Interviewer: The target is the alkyl hydroperoxide reductase AhpD from Hyphomicrobiales: MKFEKIKSLLPDFAKDIKLNLSSLSNETILSENTFAGTVLTSSLTTQNKFLTEMIVEEALEILSEKELNAAYTAASLMAMNNIYYRSIHLISNKNYQSMPANLRMNAIASHGIDEIDFELWSLAASAIKGCGMCLDSHENVLVKKEVSANKIQSALRVASVINATSLSLDSISK

The starting design is a 69-residue minibinder: GADDITLSDLTASDPYDLRVRIAHVGGDDPNSPEAREWFRNWFRGRFDLDGESADAAADRLYAAFLASQ

Modelled complex:
């Protein structure tokens, strides 16, 4: 993914974000498919339809139909989970942490793609939403599957840059 | 009954809940009395159970879950 159309639309105040998008495009830490899914899941999580449409246009050349659907699934499930688990973490009354959530997530067991990819994409979404409990859960699974710290860090960097890109593009929509 | 609940039942329909809490509460010491008491409370709420048979099932299933990780 090269982000050429997105970079051409970024305003002058977002020059550093444009440079960071170029740096991400030149990284070789994540595979092409893993990177594209991380970008797409991050873009979906920002709820910026304009950005997401341009990202999907590039991602269609790289991701399978199953991978595209799994990125949407990851963003959708994390939108729910990141609210719930952040809430029970932040509330001073810790009794909620012993109470079952009772949230249905059958899709997490049937996403149809590589487990490490789905975990990295869910981590990126959780970083954008700022859910510490979710981040710890995703990181713990990735470490147990022997995913390097560099790969985990790369997914976090993607989330960080895409979130800033989303804000920068939204600011020109006035 | 509590004896009918299986290891796969712990994650049925909601596989995220248990692992998020384990990563948070039991990440440092999953065998602590605090982690075990937390799991008993979660288990009782999850399956609408109580009493000693529920706690015994919870302790057995917690040990099996940790071993499967």
């Amino acid at each position: 993914m090269k982000f050429e159309k997105i970079k051409s639309l970024l305003p002058d105040f977002a020059k550093d974000i444009k440079l960071n998008l170029s740096s991400l495009s030149n990284e070789t830490i994540l595979s092409e498919n893993t990177f594209a899914g991380t970008v797409l899941t991050s873009s979906l999580t920002t709820q910026n339809k304009f950005l997401t449409e341009m990202i999907v246009e590039e991602a269609l050349e790289i991701l399978s139909e199953k991978e595209l659907n799994a990125a949407y699934t990851a963003a959708s499930l994390m939108a729910m989970n990141n609210i719930y688990y952040r809430s029970i973490h932040l509330i001073s009354n810790k009794n909620y942490q012993s109470m079952p959530a009772n949230l249905r997530m059958n899709a997490i067991a049937s996403h149809g793609i590589d487990e490490i990819d789905f975990e990295l994409w869910s981590l990126a979404a959780s970083a954008i939403k700022g859910c510490g409990m979710c981040l710890d859960s995703h990181e713990n699974v990735l470490v147990k599957k022997e995913v390097s710290a560099n790969k985990i860090q790369s997914a976090l960097r993607v989330a960080s840059v895409i979130n800033a890109t989303s804000l920068s593009l939204d600011s020109i929509s006035k | 009954g509590a004896d009918d609940i299986t290891l796969s039942d712990l994650t049925a329909s909601d596989p995220y809940d248990l692992r998020v809490r384990i990563a948070h509460v039991g990440g440092d010491d999953p065998n602590s009395p605090e982690a075990r008491e937390w799991f008993r409370n979660w288990f009782r709420g999850r399956f609408d159970l109580d009493g000693e048979s529920a706690d015994a099932a919870a302790d057995r299933l917690y040990a099996a879950f940790l071993a499967s990780q």

Where do they meet?

Designer: The binder's first helix lies against target helices bearing Y85, M133, S137 and H138, and alongside the target loop from M99 to M105. Its second helix reaches the target's Q97, S98 and P100. All structures and outcomes here are computed, not measured.

Interviewer: The first trial is Y16L. The binder's Y16 nestles among the target's M78, N81, Y85, M105, I108 and C134, and hydrogen-bonds to H138. Is the prediction stronger binding, weaker binding or no change?

Designer: Weaker, and the binder can no longer be placed reliably. Leucine is smaller and has no hydroxyl, so in this design it probably leaves the pocket underfilled and H138 without a partner.

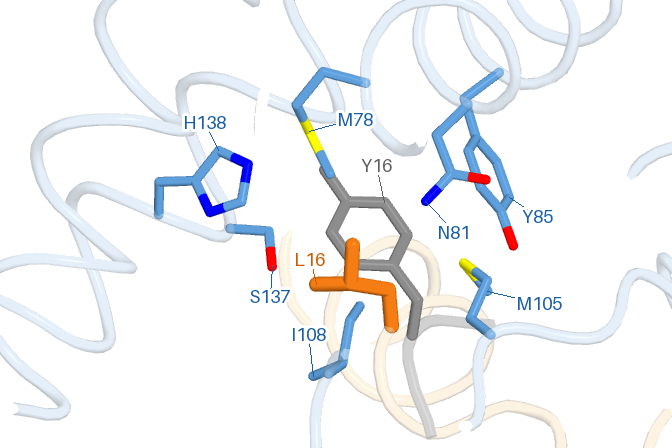
Y16L near the target's N81, Y85 and H138, with the old side chain gray, the new one orange and target residues blue. Only one of the repeated predictions is pictured each time, with dashes for its possible hydrogen bonds; the text goes by what most predictions agree on, which may be fewer bonds.

Interviewer: The binder's D17 hydrogen-bonds to the target's Y85 and the backbone of A101. If the starting design acquires D17L, which way does predicted binding move?

Designer: Downward, with no dependable bound structure. A leucine side chain cannot accept hydrogen bonds, so it likely breaks a link between the target's helix and loop.

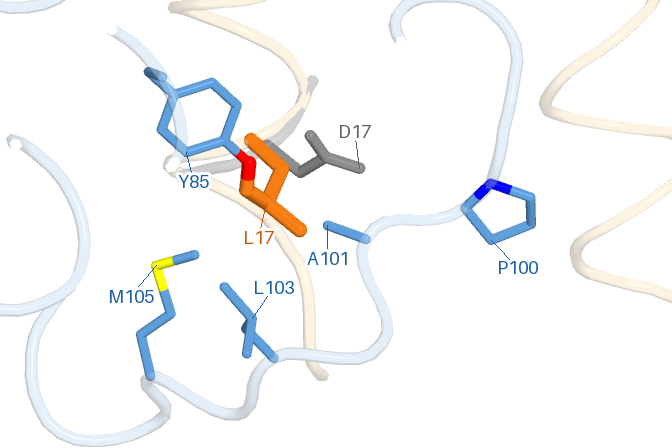
D17L beside the target's Y85, P100 and A101.

Interviewer: H24, in the loop after the binder's first helix, rests against the target's M133. Does H24F show enhanced predicted affinity?

Designer: No, comparable. Phenylalanine keeps M133 and reaches the target's H89, while the binder's D14 loses its hydrogen bond to the L103 backbone. These changes may offset each other. H24 stays.

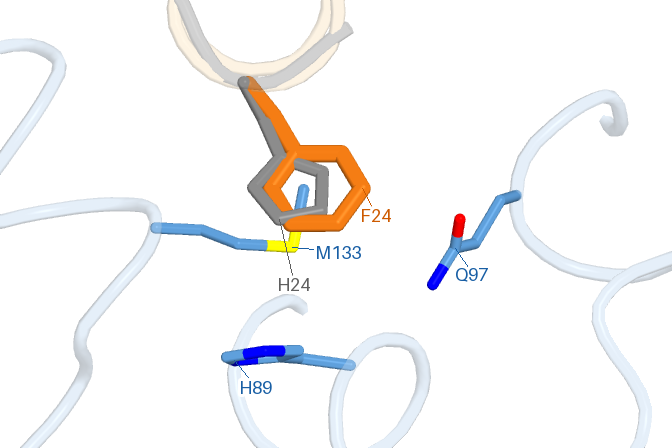
H24F with the target's H89, Q97 and M133.

Interviewer: R46, on the binder's second helix, leans on the target's P100. How does R46K change modelled binding?

Designer: It boosts it, so this becomes the best design so far. Lysine retains the proline contact and adds a hydrogen bond to the target's N102. The shorter side chain may position its charged tip better for that loop.

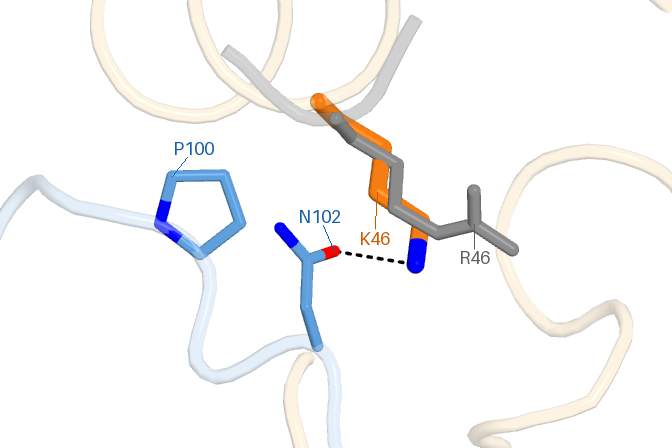
R46K beside the target's P100 and N102.

Interviewer: V20, on the binder's first helix, touches the target's Y85, M133 and S137. Is predicted binding gained or reduced with V20Y?

Designer: Neither, so V20 stays. The new tyrosine contacts N81, Y85, C134, S137 and H138, hydrogen-bonding to the last. But the binder's Y16 loses N81, Y85 and C134. The tyrosines seem to compete for one pocket, trading contacts with little net benefit.

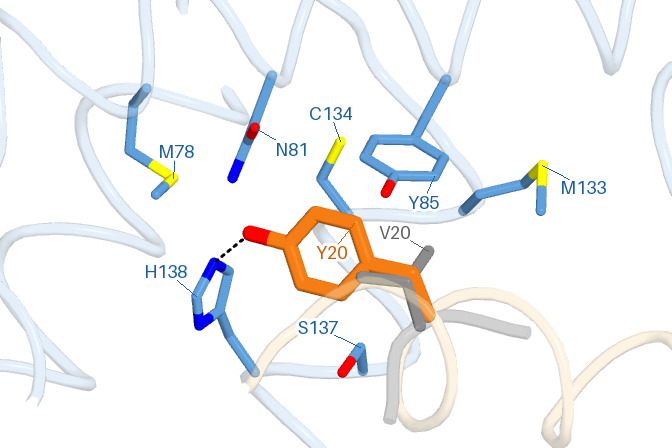
V20Y among the target's N81, Y85, C134, S137 and H138.

Interviewer: Next is Y16L on the design carrying K46, where Y16 still fills that pocket and bonds to H138. Stronger, weaker or unchanged in the prediction?

Designer: Weaker, again without a trustworthy placement. K46 is on another helix, and the neighboring V20 is presumably too small to fill the vacated space.

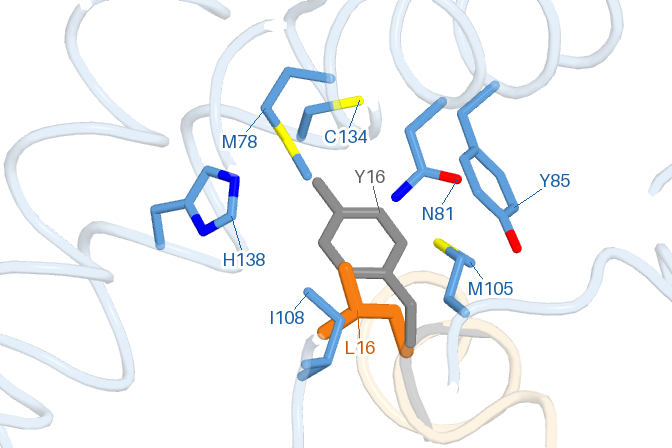
Y16L among the target's M78, N81, Y85, M105, I108 and H138.

Interviewer: The binder's A23, just past the first helix, touches the target's S137. Suppose the best design so far acquires A23L. Where does computed binding go?

Designer: Upward, and L23 is kept. Leucine extends across the target's D136, S137 and N140, and the binder's H24 gains a hydrogen bond to D136. Though these target residues are polar, their carbon atoms probably offer a surface that alanine is too short to cover.

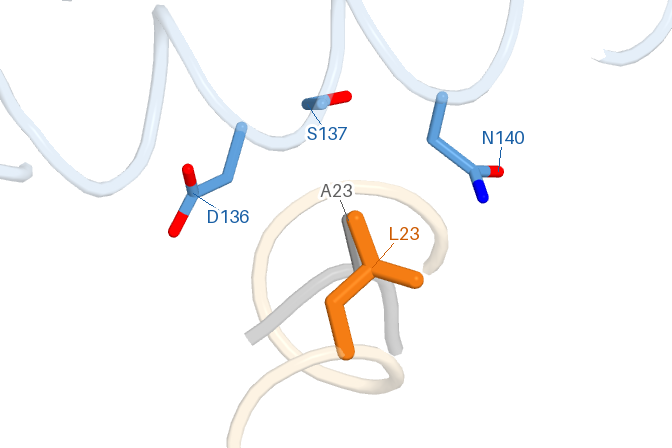
A23L against the target's D136, S137 and N140.

Interviewer: Now P15Q, Y16L, V20Y and G45T come together. The binder's P15 touches the target's M105 and I108, Y16 occupies the pocket by H138, V20 meets Y85, M133 and S137, and G45 on the second helix grazes P100. Is predicted affinity enhanced?

Designer: Yes, and all four mutations carry forward. Y20 takes over the pocket and the H138 hydrogen bond, while L16 covers M105 and I108. T45 settles against P100, and Q15 has no lasting contact. The binder's S13 rearranges its bonding to M105 and reaches the N106 backbone, while D14 lets go of L103.

Interviewer: How does that square with Y16L alone?

Designer: The pocket seems to need one tyrosine, supplied from either position. Y20 likely fills the gap that L16 leaves, and L16 relieves the crowding. Still, with four simultaneous mutations, the gain cannot be assigned to any one or to that pair.

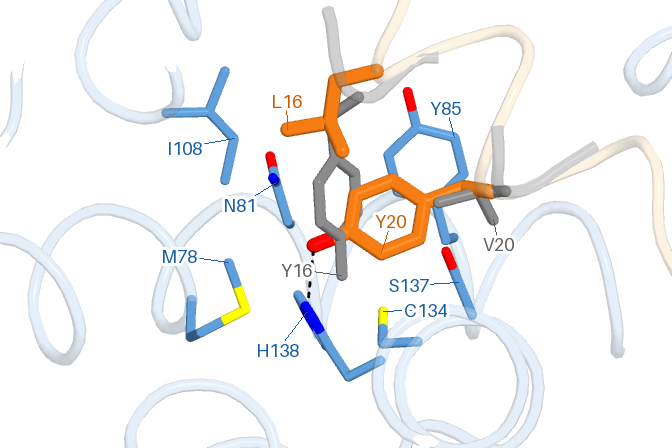
Y16L and V20Y near the target's N81, Y85, I108, C134 and H138.

Interviewer: R19, on the binder's first helix, forms a salt bridge with the target's E119, hydrogen-bonds to S137 and H138, and lies against V141. What does R19L do to predicted binding?

Designer: It erodes it severely, so R19 stays. Only a backbone hydrogen bond to S137 is left. Leucine has neither the charge nor the hydrogen-bond donors that this polar patch appears to need.

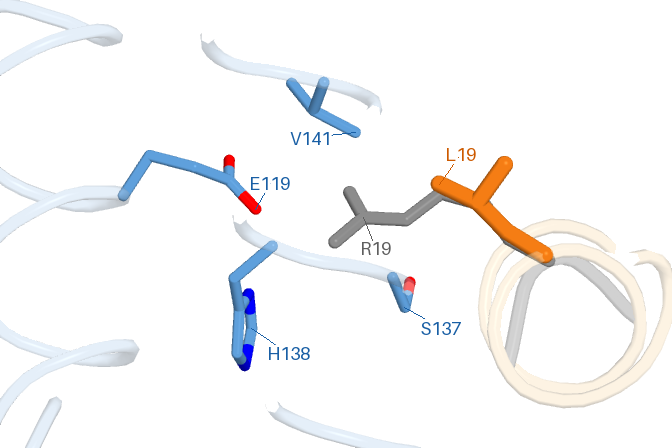
R19L with the target's E119, S137, H138 and V141.

Interviewer: Take D17Q, R19Q, V25L and K46N together. The binder's D17 bonds to Y85 and A101, R19 pairs with E119, V25 in the loop brushes Q97, and K46 touches P100. Is modelled binding gained or reduced?

Designer: Greatly reduced, with no reliable arrangement of the complex. Removing the charges at 17 and 19 plausibly disrupts both polar anchors, but the four effects cannot be separated.

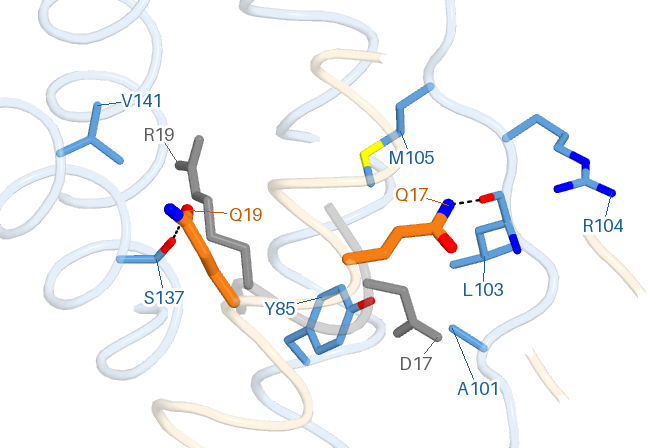
R19Q and D17Q near the target's Y85, A101, S137 and V141.

Interviewer: Another trial combines D17E, Y20I, G27K and A63D. The binder's D17 links Y85 to A101 and Y20 fills the pocket, while G27 in the loop and A63 on the third helix make no steady contact. Does the prediction come out stronger, weaker or unchanged?

Designer: Much weaker, and the binding position is uncertain. With L16 present, Y20I leaves no tyrosine for the pocket, and glutamate may be too long for the bonds that D17 makes. Both are only suspects, and the other mutations could contribute.

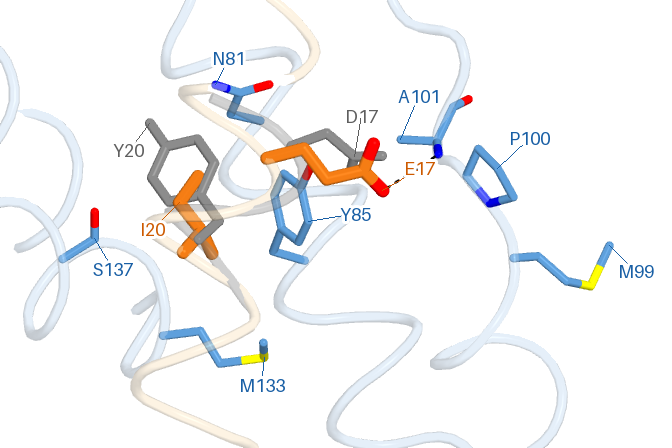
Y20I and D17E near the target's N81, Y85, A101 and S137.

Interviewer: If the best design so far acquires R19K, replacing the arginine that meets E119, S137, H138 and V141, which way does predicted binding move?

Designer: Downward, though less steeply than with leucine. Lysine also retains just a backbone hydrogen bond to S137, and forms no salt bridge despite its charge. Arginine's reach and its broad, branched tip probably matter as well.

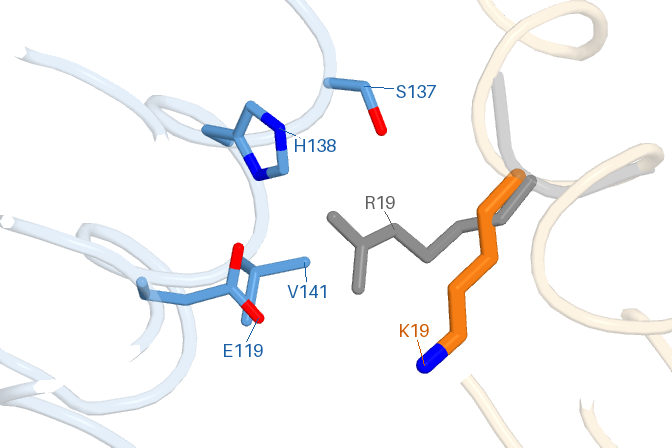
R19K with the target's E119, S137, H138 and V141.

Interviewer: Consider D17N, R19K, Y20K and R21S, all on the binder's first helix. D17 bonds to Y85 and A101, R19 to E119, and Y20 to H138. R21 lies against Y85 and M133 and hydrogen-bonds to the backbones of Y96, Q97 and M99. Is computed affinity enhanced?

Designer: No, sharply diminished, and no convincing complex emerges. R19K is already unfavorable alone, and the others alter neighboring anchors, so the loss is probably shared.

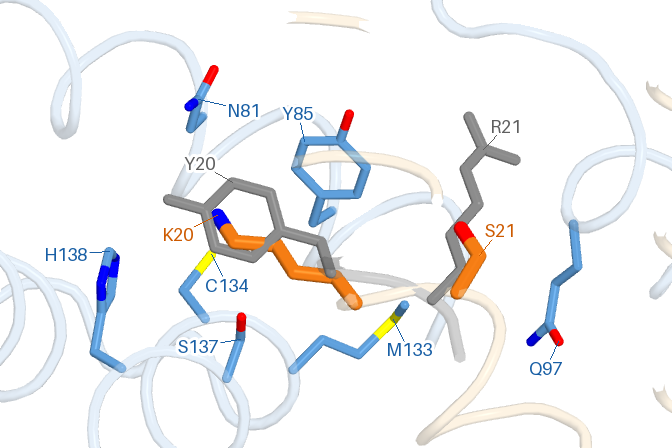
Y20K and R21S, with the variant laid onto the earlier design's pose, near the target's Y85, Q97, M133 and H138.

Interviewer: How does R21Y alone change predicted binding, replacing the arginine that bonds to that stretch of target backbone?

Designer: It erodes it badly, so R21 stays. Tyrosine contacts the target's Y85, I88, Q97 and M133, but the backbone hydrogen bonds disappear. The binder's S13 also shifts from M105 and N106 to L103. A ring apparently cannot replace arginine's ability to donate to several backbone carbonyls at once.

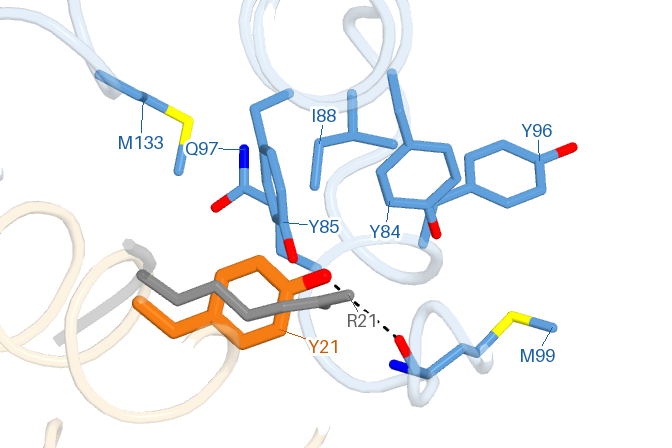
R21Y among the target's Y85, I88, Y96, Q97, M99 and M133.

Interviewer: I22, on the binder's first helix, has no persistent target contact. Is predicted binding gained or reduced with I22V?

Designer: Neither, it is about the same. Valine also stays clear of the target, so trimming this side chain likely leaves the interface undisturbed. I22 stays.

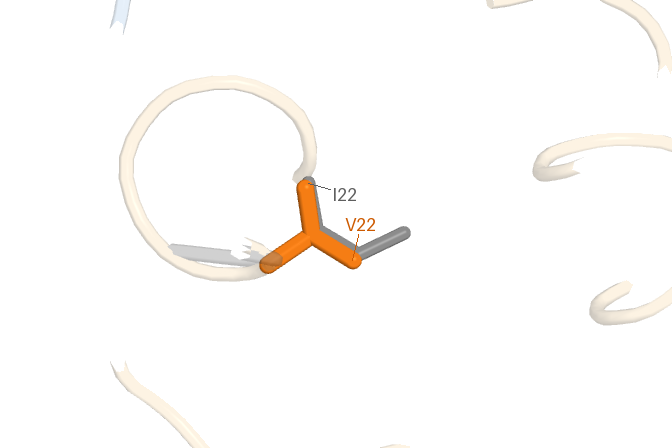
I22V, with no target residue close enough to be drawn.

Interviewer: Which design is best overall?

Designer: The one carrying P15Q, Y16L, V20Y, A23L, G45T and R46K. It is predicted to bind far better than the start, with a confidently modelled interface: GADDITLSDLTASDQLDLRYRILHVGGDDPNSPEAREWFRNWFRTKFDLDGESADAAADRLYAAFLASQ

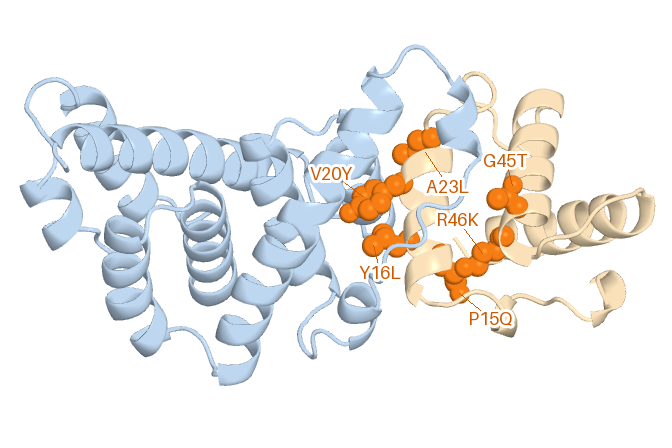
The final complex, with the target pale blue, the binder pale orange and side chains that differ from the start as orange spheres.

Interviewer: What does this target want from a binder?

Designer: The predictions favor a first helix with polar anchors around one buried tyrosine. That means aspartate at 17 for the target's Y85 and A101, arginine at 19 for E119, S137 and H138, and arginine at 21 for the backbone of Y96, Q97 and M99. The tyrosine fills the pocket by N81, C134 and H138, in the best design from position 20, with leucine at 16 covering M105 and I108.

Around that core, they favor leucine at 23 against D136 and N140, and lysine at 46 by P100. The binder's S13, H24, W38, W42 and T45 line the edges, though their individual contributions are unresolved.

They disfavor leaving the pocket without a tyrosine, swapping the polar anchors for hydrophobic residues, and substituting lysine for R19. A second tyrosine at the pocket, or phenylalanine at 24, brings no predicted gain.